Binder design against a DUF4442 domain-containing protein from Bacteroidota

Target sequence: MNDADLNPKARKVLKDLKNPWKLKFFFWKRLPSLLFWRVKLQHLDTESASVSIPFLKKTQNPFRSIYFAAQAGAAEFSTGLLAILAIEGRGNVSMLVTELRCEFYKKAAETIFFTCDQGQQVNSVVAKAIETGEGQKLTMISEGKNQAGETVTKVWIEWSFKVK

Starting binder sequence: KKKKKKEEVSPFFLDDDFTEEEQEFMMKAVFNFQKFAEEVYKYAMKNVSDEDAEEVKDKVEDLLDTLFVKAMSFVQKQLKKAQ

Computed backbone of the complex, before any changes:
């Protein structure tokens, strides 16, 4: 599925999310921690999302690495962006994180890029929730990579989708 | 059904407690803040060396984010005074 296949409401959400100032407004209103941590959108389409989180005094832990909650927040947002696009314009569907697991492989001592490529899977799961009326779950994976392309963190986020 | 005078943003970006008038005001504030921020970056970076560019951008971004949060919070508080 590509951007042209989105319904009009979802296409507008996609366009607005890609506007840095509208995204900053969204963060201020709905996710102020991500504004504080300077999480930024790097890429978004129907198939994949990538966000960055910088290595700053306000993002780091006492061991010169990005704080685990900040990494988890950026990772979760990369998966949540795809879920948002899958839901918009298709009914009154809630989305809720029900589990989160992190594995940390390397220090996050530079900007880290968290990417999820499960847009097709979340689109199908949301369609099934709407079709059946039954809650659906999907584990979405976000990989955090440094500038050299090495995976420093991997996050598994279980999303629950339910028609309200 | 949106009129041409409104700044447009998806309703997803707004929660249910904003009236249409409040939405319009908040989006005008965002648009005007964007224009202000663009000018601040322009003048802050005018004579900055390539060596210093990242540091100056970082400081300008910190300042602008702080102002954005305070401005949006204050505007929202004033719009909700009738509560």
């Amino acid at each position: 599925m590509n951007d042209a296949d989105l319904n009009p409401k979802a296409r507008k959400v996609l366009k607005d999310l890609k506007n840095p100032w509208k995204l900053k407004f969204f963060f201020w209103k709905r996710l102020p921690s991500l504004l504080f941590w300077r999480v930024k959108l790097q890429h978004l389409d129907t198939e994949s999302a990538s966000v960055s989180i910088p290595f700053l005094k306000k993002t780091q832990n006492p061991f010169r690495s990005i704080y685990f909650a900040a990494q988890a927040g950026a990772a979760e947002f990369s998966t949540g962006l795809l879920a948002i696009l899958a839901i918009e314009g298709r009914g009154n569907v809630s989305m809720l994180v029900t589990e989160l697991r992190c594995e940390f492989y390397k220090k996050a001592a530079e900007t880290i890029f968290f990417t999820c490529d499960q847009g097709q899977q979340v689109n199908s799961v949301v369609a099934k929730a709407i079709e059946t009326g039954e809650g659906q779950k999907l584990t979405m994976i976000s990989e955090g990579k440094n500038q050299a392309g090495e995976t420093v963190t991997k996050v598994w986020i279980e999303w629950s989708f339910k028609v309200k | 059904k949106k009129k041409k005078k409104k700044e447009e943003v998806s309703p997803f970006f707004l929660d249910d407690d904003f009236t249409e008038e409040e939405q319009e005001f908040m989006m005008k504030a965002v648009f005007n803040f964007q224009k202000f921020a663009e000018e601040v970056y322009k003048y802050a970076m005018k004579n900055v060396s390539d060596e210093d560019a990242e540091e100056v951008k970082d400081k300008v971004e910190d300042l602008l984010d702080t102002l954005f949060v305070k401005a949006m919070s204050f505007v929202q508080k004033q719009l909700k005074k009738a509560q």

None of these binders was made or assayed, so all structures and binding effects are predictions.

Round 1. Met27Ser/Asp65Met replaced a helix 1 methionine that rested on target Phe25 and a helix 2 aspartate salt-bridged to target Lys24. According to the structural model, the pair greatly decreased binding. Ser27 made no steady contact, and Met65 lay against target Lys24 and Leu35. Lost aromatic packing, lost charge pairing or both could have been responsible.

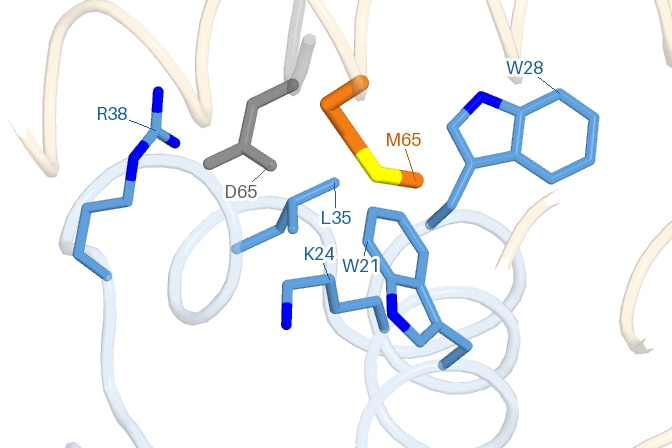
Asp65Met near target Lys24, Leu35 and Arg38, with the old side chain gray, the new one orange and target residues blue. These views use one predicted model apiece and draw its polar contacts as dashes; the description keeps to bonds found in a majority of the models.

Round 2. Asp62Pro/Phe68Asp altered helix 2, where Asp62 paired with target Arg38 and Lys58, and Phe68 touched target Trp21, Lys24 and Phe25. As a result, much predicted affinity was lost. The model could not place the binder reliably. Proline may have disrupted the helix, and aspartate was probably a poor partner for aromatic rings.

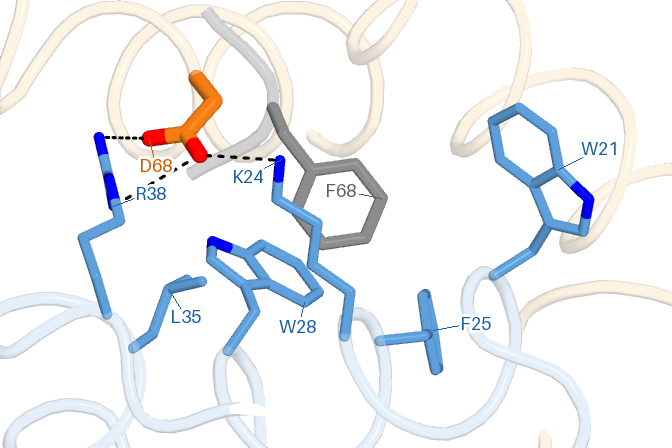
Phe68Asp among target Trp21, Lys24, Phe25 and Trp28.

Round 3. Ser10Thr/Met26Asp changed a serine in the N-terminal loop, which touched target Val13 and made a backbone hydrogen bond to target Asp16, and a helix 1 methionine lying on target Phe25 and Trp28. Against the reference, still the starting binder, the variant lost on predicted affinity. Thr10 only grazed target Lys12, and Asp26 reached Phe25 but not Trp28. Branching may have unsettled the loop, while a short, charged side chain offered little aromatic cover.

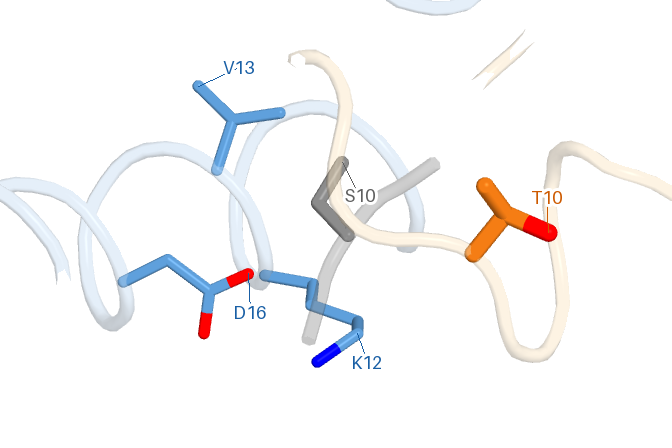
Ser10Thr near target Lys12, Val13 and Asp16.

Round 4. Glu8Asp/Ala71Leu changed a loop glutamate with a backbone hydrogen bond to target Lys22 and a helix 2 alanine with no steady target contact. The model indicated that the pair increased binding, and this design became the reference. Asp8 kept the hydrogen bond and added a salt bridge to target Lys12, while binder Val9 moved from target Asp16 to Lys22. The shorter acid may have positioned its charge better. Leu71 stayed off the target but could have helped the fold.

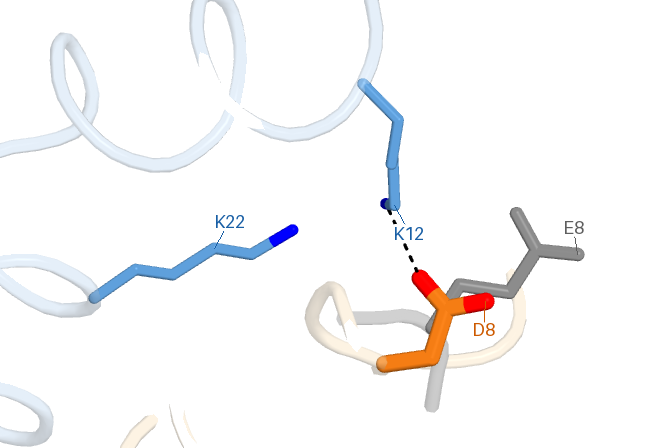
Glu8Asp with target Lys12 and Lys22.

Round 5. Phe68Tyr/Met72Trp enlarged two helix 2 residues, the first touching target Trp21, Lys24 and Phe25, the second target Trp28. Predicted affinity fell sharply as a result. Tyr68 hydrogen-bonded to the Trp21 backbone but left Lys24, and Trp72 lay on Phe25 instead of Trp28. The binder shifted and its Asp8 lost hold of the target, suggesting that the added bulk did not fit.

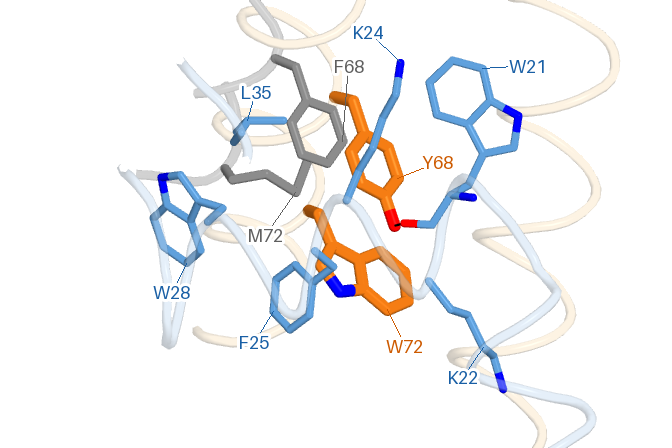
Phe68Tyr/Met72Trp near target Trp21, Lys24, Phe25 and Trp28.

Round 6. Lys5Glu/Asp65Pro replaced a loop lysine without steady target contact and the aspartate paired with target Lys24. The variant trailed the reference badly in predicted affinity. No dependable binding arrangement emerged. Proline, which removed the charge and probably distorted helix 2, was the likelier cause.

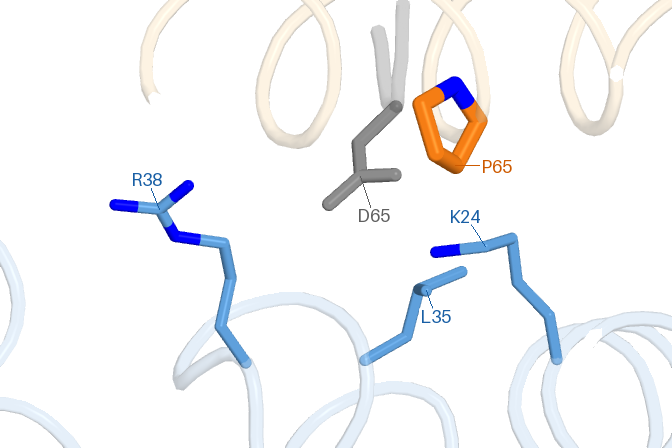
Asp65Pro, laid onto the earlier design's pose, near target Lys24, Leu35 and Arg38.

Round 7. Asp65Leu/Gln76Leu put leucines in helix 2 in place of the partner of target Lys24 and a glutamine resting on target Trp28. In the model, the replacements greatly decreased binding. Leu65 touched target Trp21, Lys24 and Leu35, and Leu76 stayed on Trp28, but binder Asp8 and Val9 lost their contacts. Hydrophobic packing apparently could not substitute for the salt bridge.

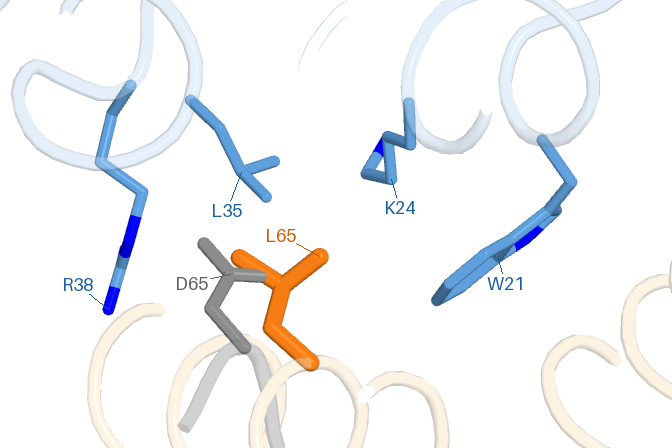
Asp65Leu among target Trp21, Lys24, Leu35 and Arg38.

Round 8. Asp65Asn/Phe68Tyr changed both helix 2 residues that contacted target Lys24, with Phe68 also lying on target Trp21 and Phe25. These replacements brought a large loss of computed affinity. Asn65 hydrogen-bonded to Lys24, and Tyr68 kept the packing while adding hydrogen bonds to the target backbone. Those bonds may not have repaid the lost charge or the cost of burying a hydroxyl.

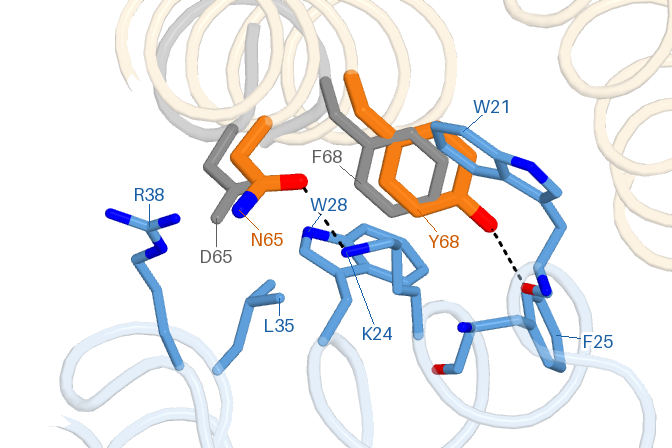
Asp65Asn/Phe68Tyr near target Trp21, Lys24 and Phe25.

Round 9. Val9Asn/Gln76Val replaced the loop valine against target Lys22 and the helix 2 glutamine against target Trp28. Compared with the reference, the variant lost heavily on predicted affinity. Asn9 made a backbone hydrogen bond to Lys22 and Val76 still touched Trp28, but the loop rearranged, releasing binder Asp8 from target Lys12 and Lys22. Valine's packing may have held that loop in register.

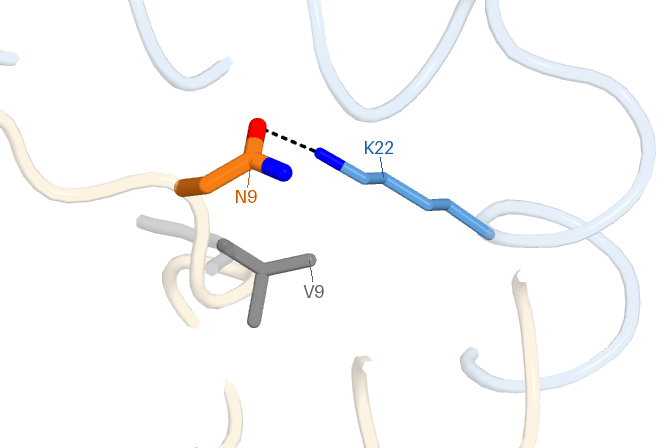
Val9Asn beside target Lys22, with the old binder laid onto the new pose.

Round 10. Phe18Asp/Asp58Val changed a loop phenylalanine lying on target Lys29 and a helix 2 aspartate that held target Arg38 by a salt bridge and a backbone hydrogen bond. According to the model, binding decreased greatly. Asp18 formed a salt bridge with Lys29, but Val58 made no steady contact, and binder Val30 and Phe68 left target Trp21. Losing the hold on Arg38 seemed the likelier cause.

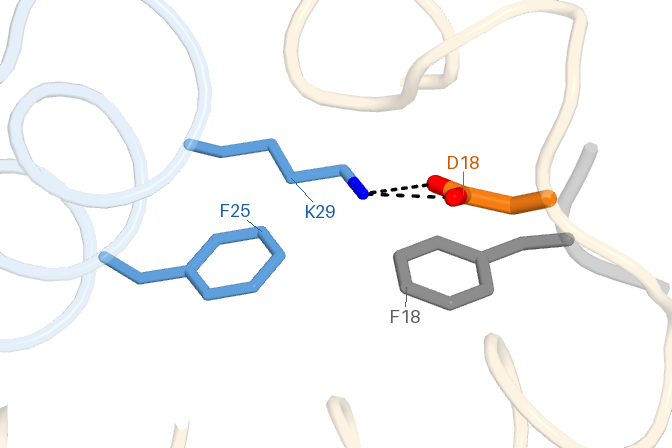
Phe18Asp near target Phe25 and Lys29.

Round 11. Phe18Gln/Glu61Tyr replaced the same phenylalanine on target Lys29 and a helix 2 glutamate salt-bridged to target Arg38 and Lys40. The result was a steep loss of predicted affinity. The binder's position was too uncertain for contacts to explain it, although neither new side chain could supply a negative charge to these basic residues.

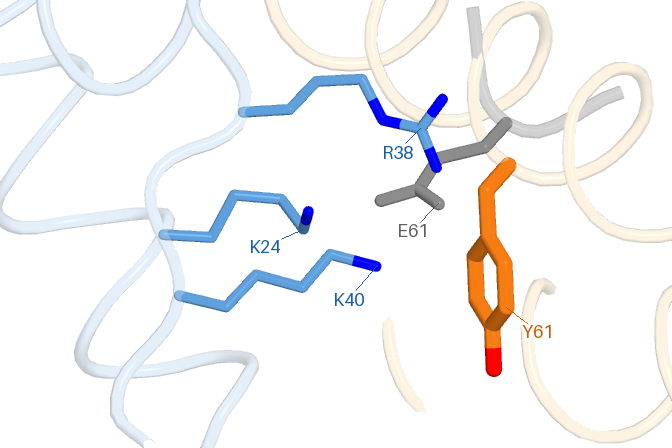
Glu61Tyr near target Lys24, Arg38 and Lys40.

Round 12. Met26Ile/Asp58Gln changed the helix 1 methionine spanning target Phe25 and Trp28 and the helix 2 aspartate holding target Arg38. Against the reference, the variant lost by a wide margin on computed affinity. Ile26 reached only Phe25, and Gln58 offered Arg38 a neutral hydrogen bond. Methionine's reach and aspartate's charge may both have mattered.

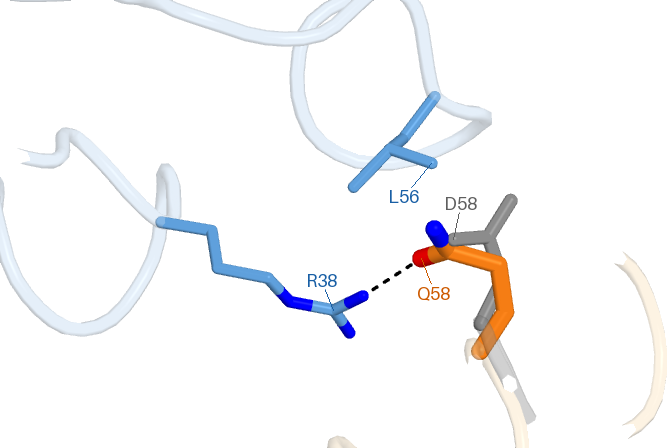
Asp58Gln near target Arg38 and Leu56.

Round 13. Phe18Asp/Glu61His replaced the loop phenylalanine on target Lys29 and the helix 2 glutamate paired with target Arg38 and Lys40. The structural model indicated increased binding, and both replacements entered the new reference. Asp18 paired with Lys29, while His61 lay against Arg38 without salt bridges. Binder Phe13 and Met72 gained target Phe25, and binder Phe68 traded target Trp21 for Trp28. Unlike in round 10, Asp58 was retained, which may have let the new charge pair pay off, though His61 could also have contributed.

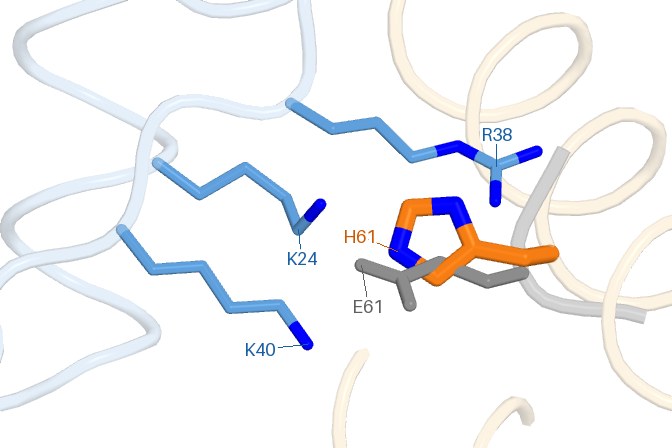
Glu61His near target Lys24, Arg38 and Lys40.

Round 14. Ser10Thr/Asp58Asn changed the loop serine on target Val13 and Asp16 and the helix 2 aspartate on target Arg38. With these replacements, predicted affinity dropped sharply. Thr10 merely brushed target Lys12 and Asp16, and Asn58 had no lasting contact. Similar shapes apparently could not stand in for serine's compactness or aspartate's charge.

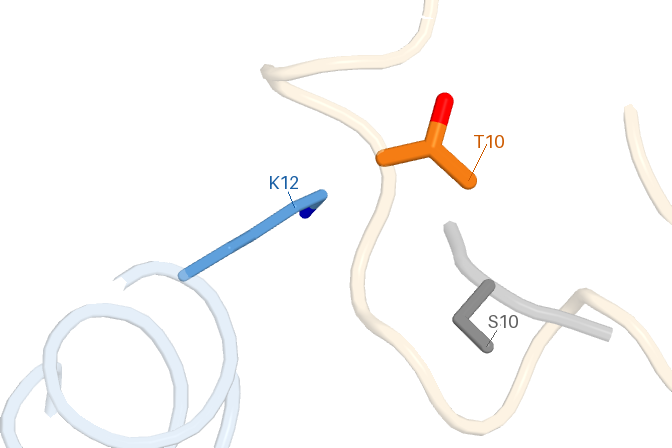
Ser10Thr near target Lys12, with the old binder laid onto the new pose.

Round 15. Ser10Thr/Gln76Tyr changed that serine again, along with the helix 2 glutamine that touched target Trp28 and now also hydrogen-bonded to target Lys29. The variant fell far behind the reference on predicted affinity. Tyr76 preserved those interactions, but Thr10 made no steady contact and binder Asp8 and Val9 lost theirs, suggesting a dislodged loop.

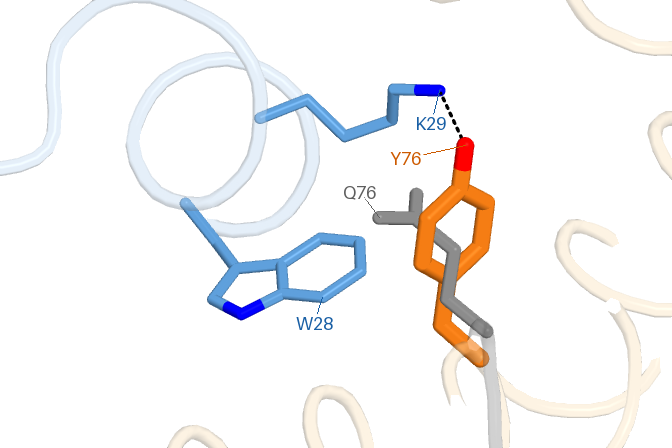
Gln76Tyr with target Trp28 and Lys29.

The best design came from round 13. It carried Glu8Asp/Phe18Asp/Glu61His/Ala71Leu and was predicted to bind better than the starting binder, with a confidently modelled interface.

Final binder sequence: KKKKKKEDVSPFFLDDDDTEEEQEFMMKAVFNFQKFAEEVYKYAMKNVSDEDAEEVKDKVHDLLDTLFVKLMSFVQKQLKKAQ

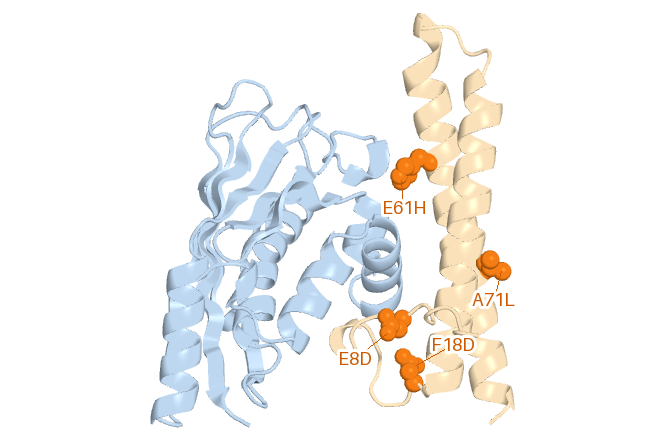
The final complex, with the target pale blue, the binder pale orange and side chains that differ from the start as orange spheres.

The predictions favored hydrophobic cover for the target's helical Trp21, Phe25, Phe26 and Trp28, supplied chiefly by binder Phe12, Phe13, Leu14, Met26, Met27, Val30, Phe33, Phe68, Val69 and Met72. Around this core they favored aspartates facing the target's basic residues: binder Asp8 at Lys12, Asp15 and Asp18 at Lys29, Asp58 at Arg38, Asp62 at Arg38 and Lys58, and Asp65 at Lys24. Position 61 could do without its charge when it was histidine, and the loop fared best with Val9 and Ser10.

The predictions disfavored variants with neutral residues at binder position 58 or 65, proline in helix 2, threonine at 10, shorter side chains at 26 or 27, larger aromatics at 68 or 72, or leucine, valine or tyrosine in place of Gln76. Replacements always came in pairs, so these preferences remained inferences, best supported where they recurred, at binder positions 10, 58 and 65.